The surface this nanobody covers on a bacterial DUF1292 domain-containing protein is formed by strands and a neighbouring helix. It is largely aliphatic, with an acidic side chain on the strand side and another on the helix.

Target sequence: MEIEIAARQYHDQEGTARRFHYFLTIDQEETPQFFCENYGVRVAEEAGTETVIPMITTSAARIDELIALLVENQVGPAGLMDVVMEWL

Starting nanobody: EVQLVESGGGVVQPGGSLRLSCAASGFLSVLLPYSWVRQAPGKGPEWVSSIRGYRDTILYADSVKGRFTISRDNSKNTLYLQMNSLRPEDTALYYCAKESYEIPGAFDYSSQGTLVTVSS

Predicted starting complex, target first:
């Protein structure tokens, strides 16, 4: 399951407008005894480029922190893995 | 750090409508509820409505059910409260708040409030 949580437009070095879409990914695990959600991110550009990193953390606070970092710094699909790996 | 800024308050006649907005500085979390709270002159805070972007999505206080509608637009980082069929007892300072990750039922952030006055 995925939920779009933000979209941001920025201008590259040539002044060209680019637009990124940020998604929360949710992988649900359920047993008779408990229910668990594992959160990841997807970042997509309107040109069809995207990067998905699922199952990063089960912490709502941690994944919202990561999403805030991605959105605040306008991280695109190409940079997503590097940012996530450094953040971990 | 999340900042919440509300707008849309004003003076209306009974039976009138207003739409309040609450814009977030970053993004609207979908994992924790956001709420509208009001405080009438000389009274304590009263919870009005809550919305979660995911699971268990919308709740209303009995006093506003059927008249108020909470919604959110994630692309604009904005929470809304559509208030219809307004009554003089709806007069209050209205503010929005985000629920805490750490203390259930507590708010991590709240806005300063926008005054809604319902009078003829």

All structures and outcomes here are computed predictions, not measurements. Numbering is sequential along each chain rather than by an antibody scheme.

On the target's strands, the binder's V30 rests on I3 and I5, and its Y54 lies against M1, I3, I26 and E37, hydrogen bonding to Q28 and E37. Binder R55 meets target F35 and forms a salt bridge with E37, while binder G26 and N74 hydrogen bond to target R8 and E4. The binder's L31 reaches between strands and helix to L24, Y39 and A60. Along that helix, binder F27 covers D64, I67 and A68, and binder Y101 covers A60, A61 and D64. Both Y101 and binder S29 hydrogen bond to D64. This design is the first incumbent, the best so far, on which the next variant is built.

F27W with L31N is predicted to impair binding severely. The variant cannot be placed reliably on the target. Asparagine may be too polar for the leucine's site at target L24, Y39 and A60, or tryptophan too bulky for the helix face.

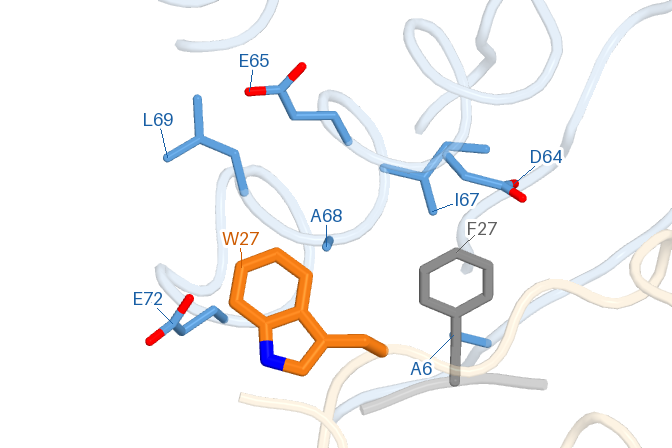
F27W overlaid on the earlier pose near target D64, I67 and A68, with the old side chain gray, the new one orange and target residues blue. In every panel, a dashed line is a polar contact in that particular model; some don't hold up in repeat predictions, and the text doesn't count them.

With V30F and P33F, predicted affinity increases, and this variant becomes the incumbent. F30 keeps the valine's partners, target I3 and I5, and plausibly covers them more fully. Position 33 has no stable contact before or after, though an indirect contribution remains possible. The binder's G26 and N74 lose their contacts, so these appear dispensable.

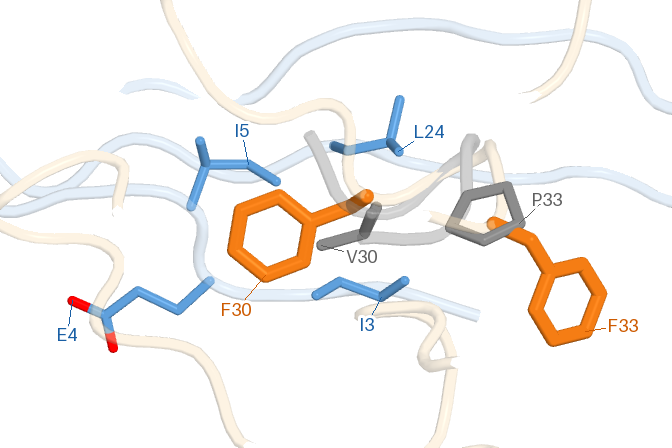
V30F and P33F with target I3, I5 and L24.

Combining S29I and Y54K is predicted to diminish binding sharply. No dependable pose emerges. Isoleucine cannot make the serine's hydrogen bond to target D64, and lysine, though opposite in charge to target E37, lacks the ring that covers M1, I3 and I26.

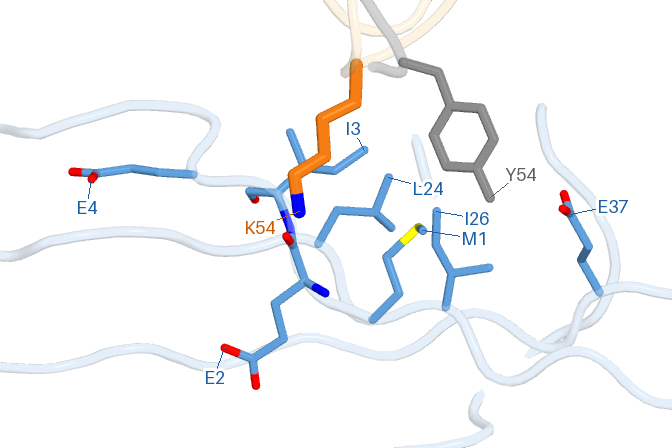
Y54K superimposed on the earlier pose among target M1, I3, I26 and E37.

For F30H alone, predicted affinity is much lower. Its placement is uncertain, but since histidine is also a flat ring, I infer that target I3 and I5 need a nonpolar partner more than an aromatic one.

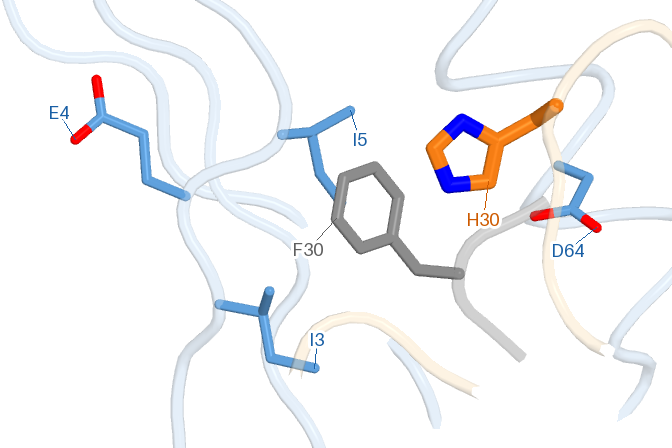
F30H set onto the earlier pose beside target I3 and I5.

The pair L31F and Y54F is predicted to impair binding greatly. There is no trustworthy geometry to inspect. A rigid ring may fit poorly between target L24, Y39 and A60, and position 54 gives up the hydroxyl suited to bonding with target E37.

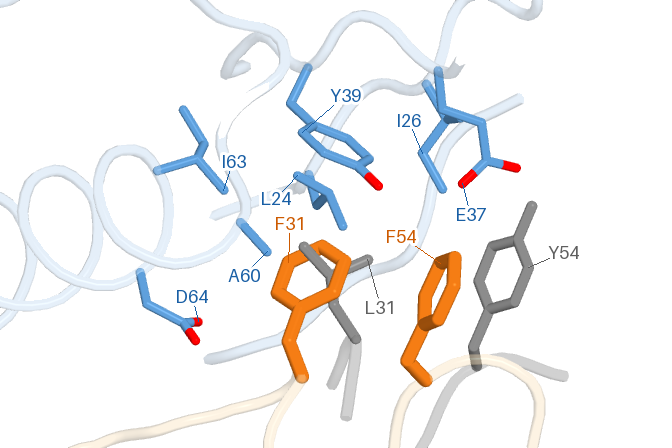
L31F and Y54F with target L24, I26, E37, Y39 and A60.

With R55I, predicted affinity decreases steeply. The variant finds no convincing pose. In the incumbent, the arginine no longer makes its salt bridge and only grazes target M1, so the contacts do not explain this loss.

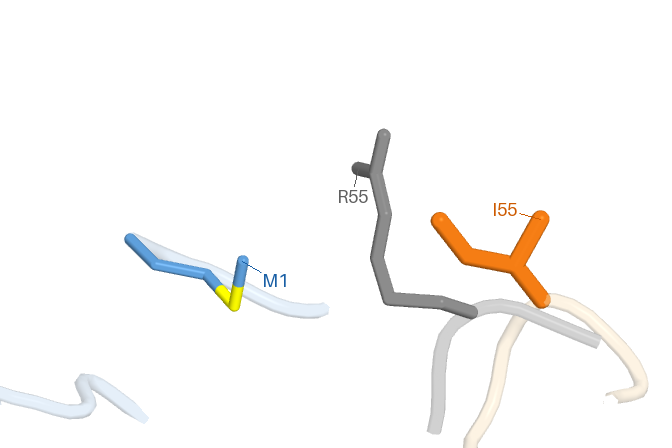
R55I overlaid on the earlier pose near target M1.

L31I together with Y101W is predicted to diminish binding substantially. The complex is unresolved. Isoleucine branches closer to the backbone and may fill the leucine's site badly, while tryptophan may fail to reproduce the tyrosine's fit on target A60 and A61 and its bond to D64.

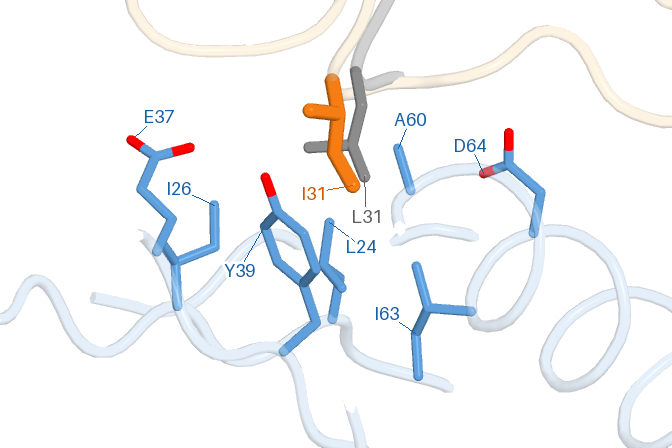
L31I among target L24, Y39, A60 and I63.

After Y54P, predicted affinity is lower. The new contacts cannot be assigned, but proline constrains the backbone and offers neither an aromatic face for target M1, I3 and I26 nor a hydroxyl for E37.

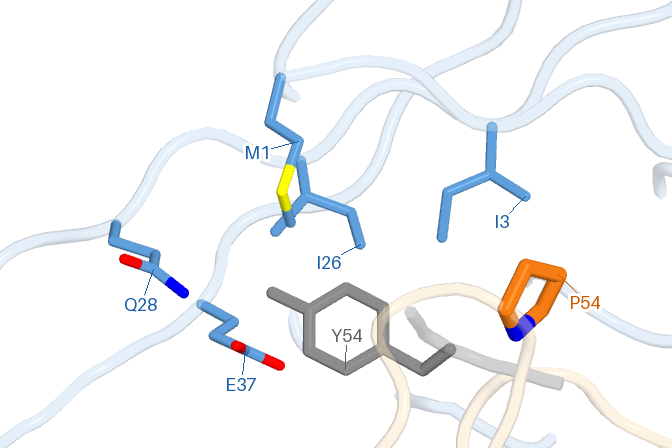
Y54P with target M1, I3, I26 and E37.

R55N plus Y101M is predicted to impair binding strongly. No reliable arrangement is found. Methionine cannot replace the tyrosine's hydrogen bond to target D64, but the loss of the arginine, despite its faint contact with target M1, may also contribute.

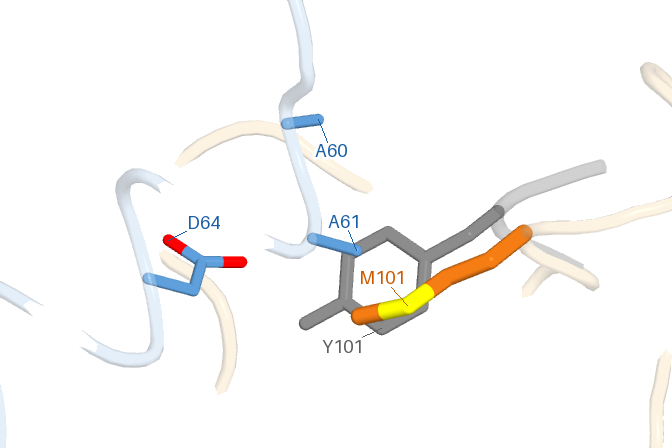
Y101M placed on the earlier pose against target A60, A61 and D64.

When S29D accompanies L31I, predicted affinity is far lower. The pose is again undefined. Aspartate puts a negative charge where serine bonds to target D64, so repulsion is plausible, compounded perhaps by the altered branching at binder position 31.

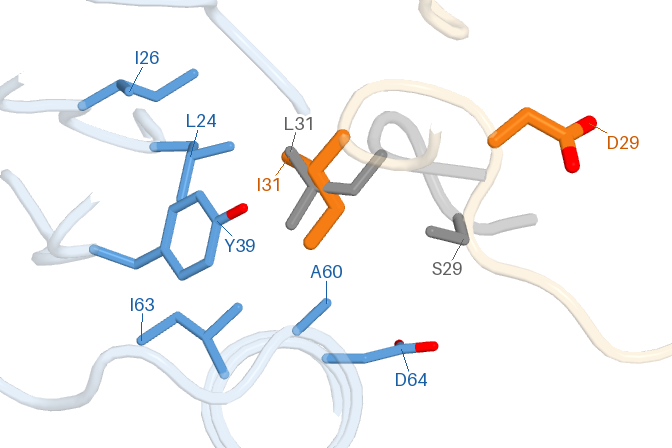
L31I and S29D with target L24, Y39, A60 and D64.

F27L is predicted to boost binding, and it is carried forward. In the design it replaces, F27 lies on target I5 and A68, whereas the leucine meets V71 farther along the helix. A smaller aliphatic side chain may simply settle better there. In this new incumbent, binder Y54 also bonds to target Q28, as it does in the starting design.

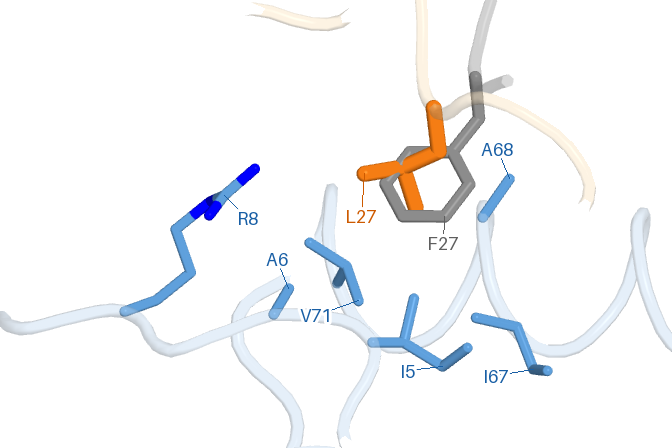
F27L near target I5, A68 and V71.

With F30M and Y54N, predicted affinity decreases. M30 retains target I3 and I5, but N54 keeps only I3, losing the packing on M1, I26 and E37 and the bonds to Q28 and E37. That points toward position 54, although the two changes are not separated.

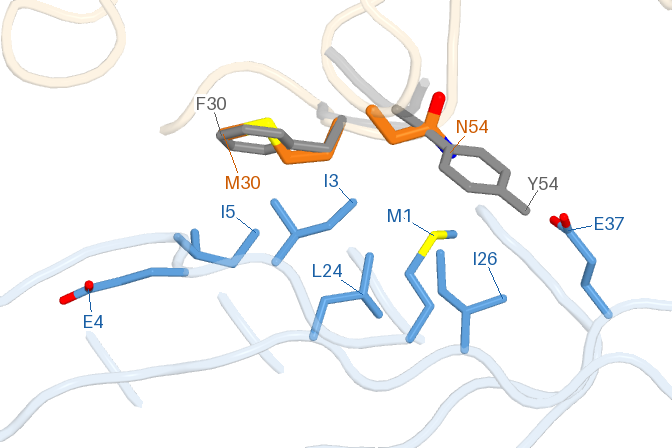
Y54N and F30M with target M1, I3, I5, I26 and E37.

The single change Y101N is predicted to diminish binding. Asparagine holds on to target A61 but loses A60 and D64, hydrogen bond included. Elsewhere, binder F30 gains target L24, binder L32 gains target A60, and binder Y54 slips off target I3. The added packing apparently does not make up for the losses.

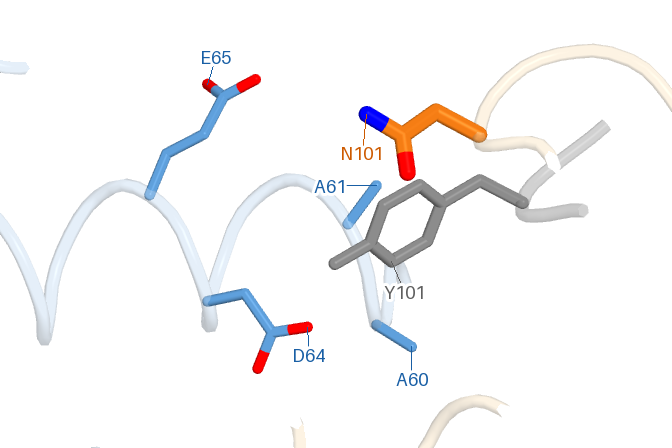
Y101N beside target A60, A61 and D64.

For S29H with L31K, predicted affinity is much lower. No credible pose results. Burying a lysine against target L24, Y39 and A60 would probably be costly, and histidine may be too large to stand in for serine at target D64.

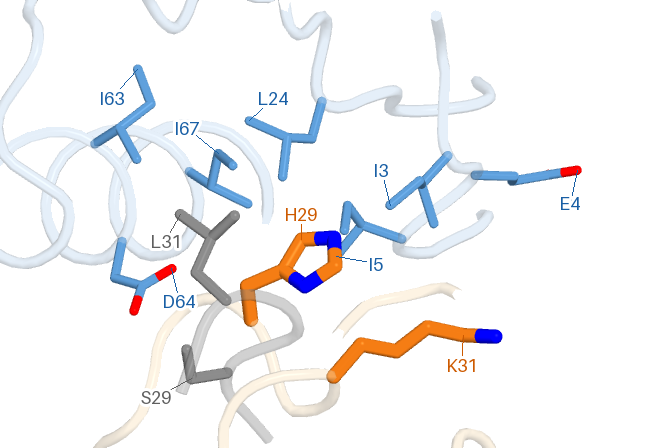
L31K and S29H mapped onto the earlier pose near target L24, I63 and D64.

Y54F paired with I58T is predicted to impair binding. The phenylalanine still covers target M1, I3 and I26, but no longer engages Q28 or E37. Position 58 has no persistent contact in either form, so the missing hydroxyl is the likelier cause, though an indirect effect of threonine is not excluded.

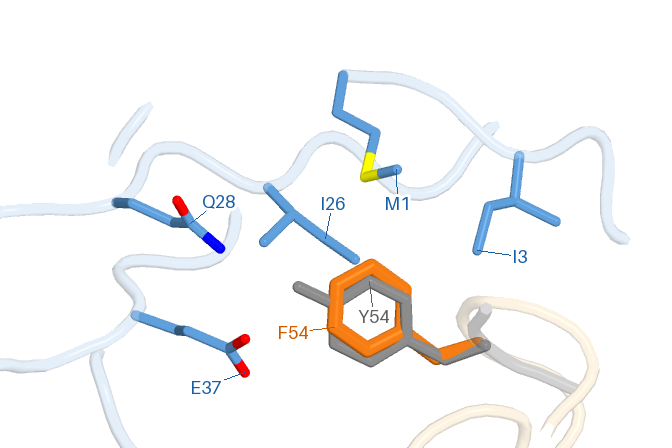
Y54F among target M1, I3, I26, Q28 and E37.

With Y101M on its own, predicted affinity decreases sharply. Like asparagine, methionine keeps only target A61, which suggests that the tyrosine's reach to A60 and D64 matters. These contacts do not say why methionine costs more.

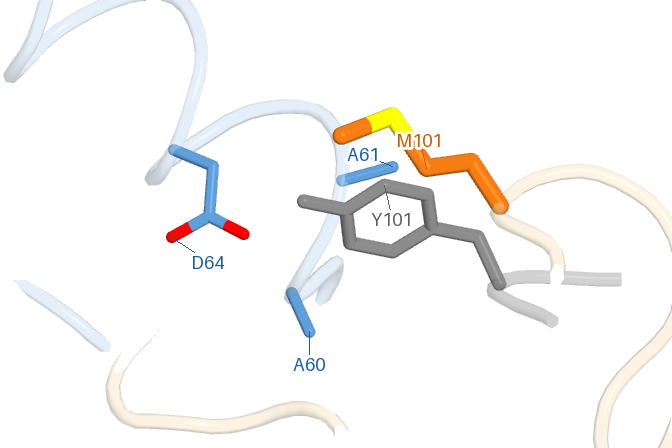
Y101M with target A60, A61 and D64.

L32V with R55L is predicted to improve binding, and both changes pass into the incumbent. Position 32 loses a glancing contact with target A60, and position 55 trades a light touch on target Q28 for one on M1. Such marginal contacts explain neither the gain nor the contrast with R55I in an earlier background, and neither change can be credited alone.

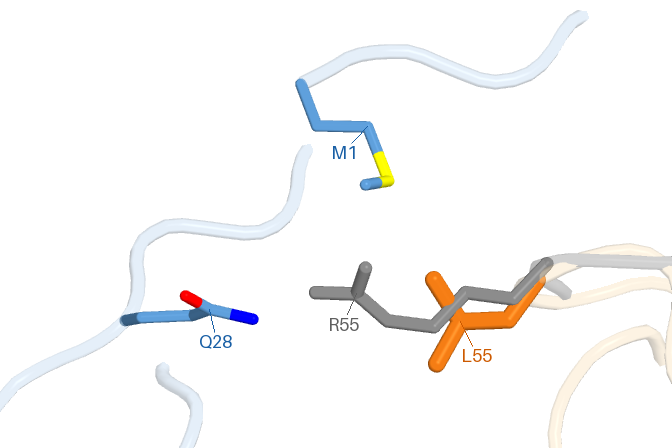
R55L near target M1 and Q28.

L31V combined with Y54G is predicted to diminish binding greatly. Valine keeps target Y39 and A60 but exchanges L24 for I63. Glycine merely brushes target I3, giving up the tyrosine's packing and hydrogen bonds. A new salt bridge from binder R52 to target E37 evidently does not compensate.

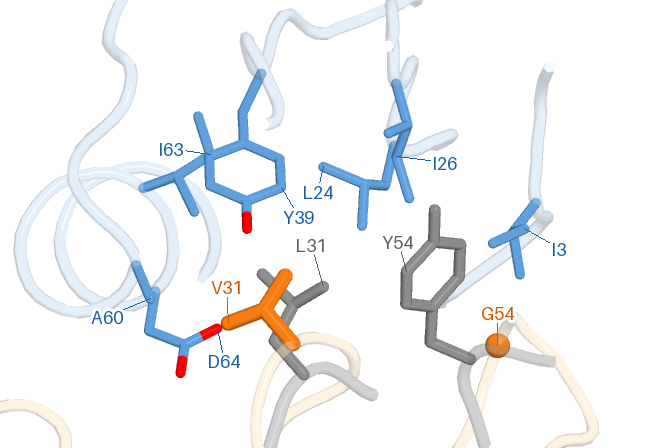
L31V and Y54G with target I3, L24, Y39, A60 and I63.

The best design overall carries F27L, V30F, L32V, P33F and R55L. Its predicted affinity is far higher than that of the starting nanobody, and its interface is modelled with moderate confidence.

Final nanobody: EVQLVESGGGVVQPGGSLRLSCAASGLLSFLVFYSWVRQAPGKGPEWVSSIRGYLDTILYADSVKGRFTISRDNSKNTLYLQMNSLRPEDTALYYCAKESYEIPGAFDYSSQGTLVTVSS

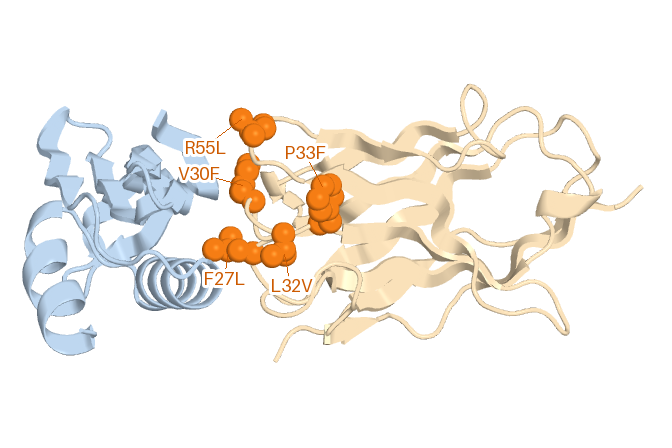
The whole final complex, with the target pale blue, the binder pale orange and the side chains that differ from the start as orange spheres.

The predictions favor a binder that covers this target's aliphatic surface with nonpolar side chains and meets its acids with hydroxyls. The nonpolar cover comes from binder L27 on target V71, binder F30 on target I3 and I5, and binder L31 among target L24, Y39 and A60. Tyrosine serves both purposes at binder position 54, lying on target M1, I3 and I26 while bonding to Q28 and E37, and again at position 101, lying on target A60 and A61 while bonding to D64. Binder S29 adds a small hydrogen bond donor for the same aspartate.

They disfavor a polar ring at binder position 30 and every tested replacement of either tyrosine. They also favor keeping S29 and L31, with no charge or extra bulk there, although those positions are only ever changed alongside another. Binder positions 32, 33 and 55 make little direct contact in the best design, so its residues there are worth retaining but give no general chemical rule.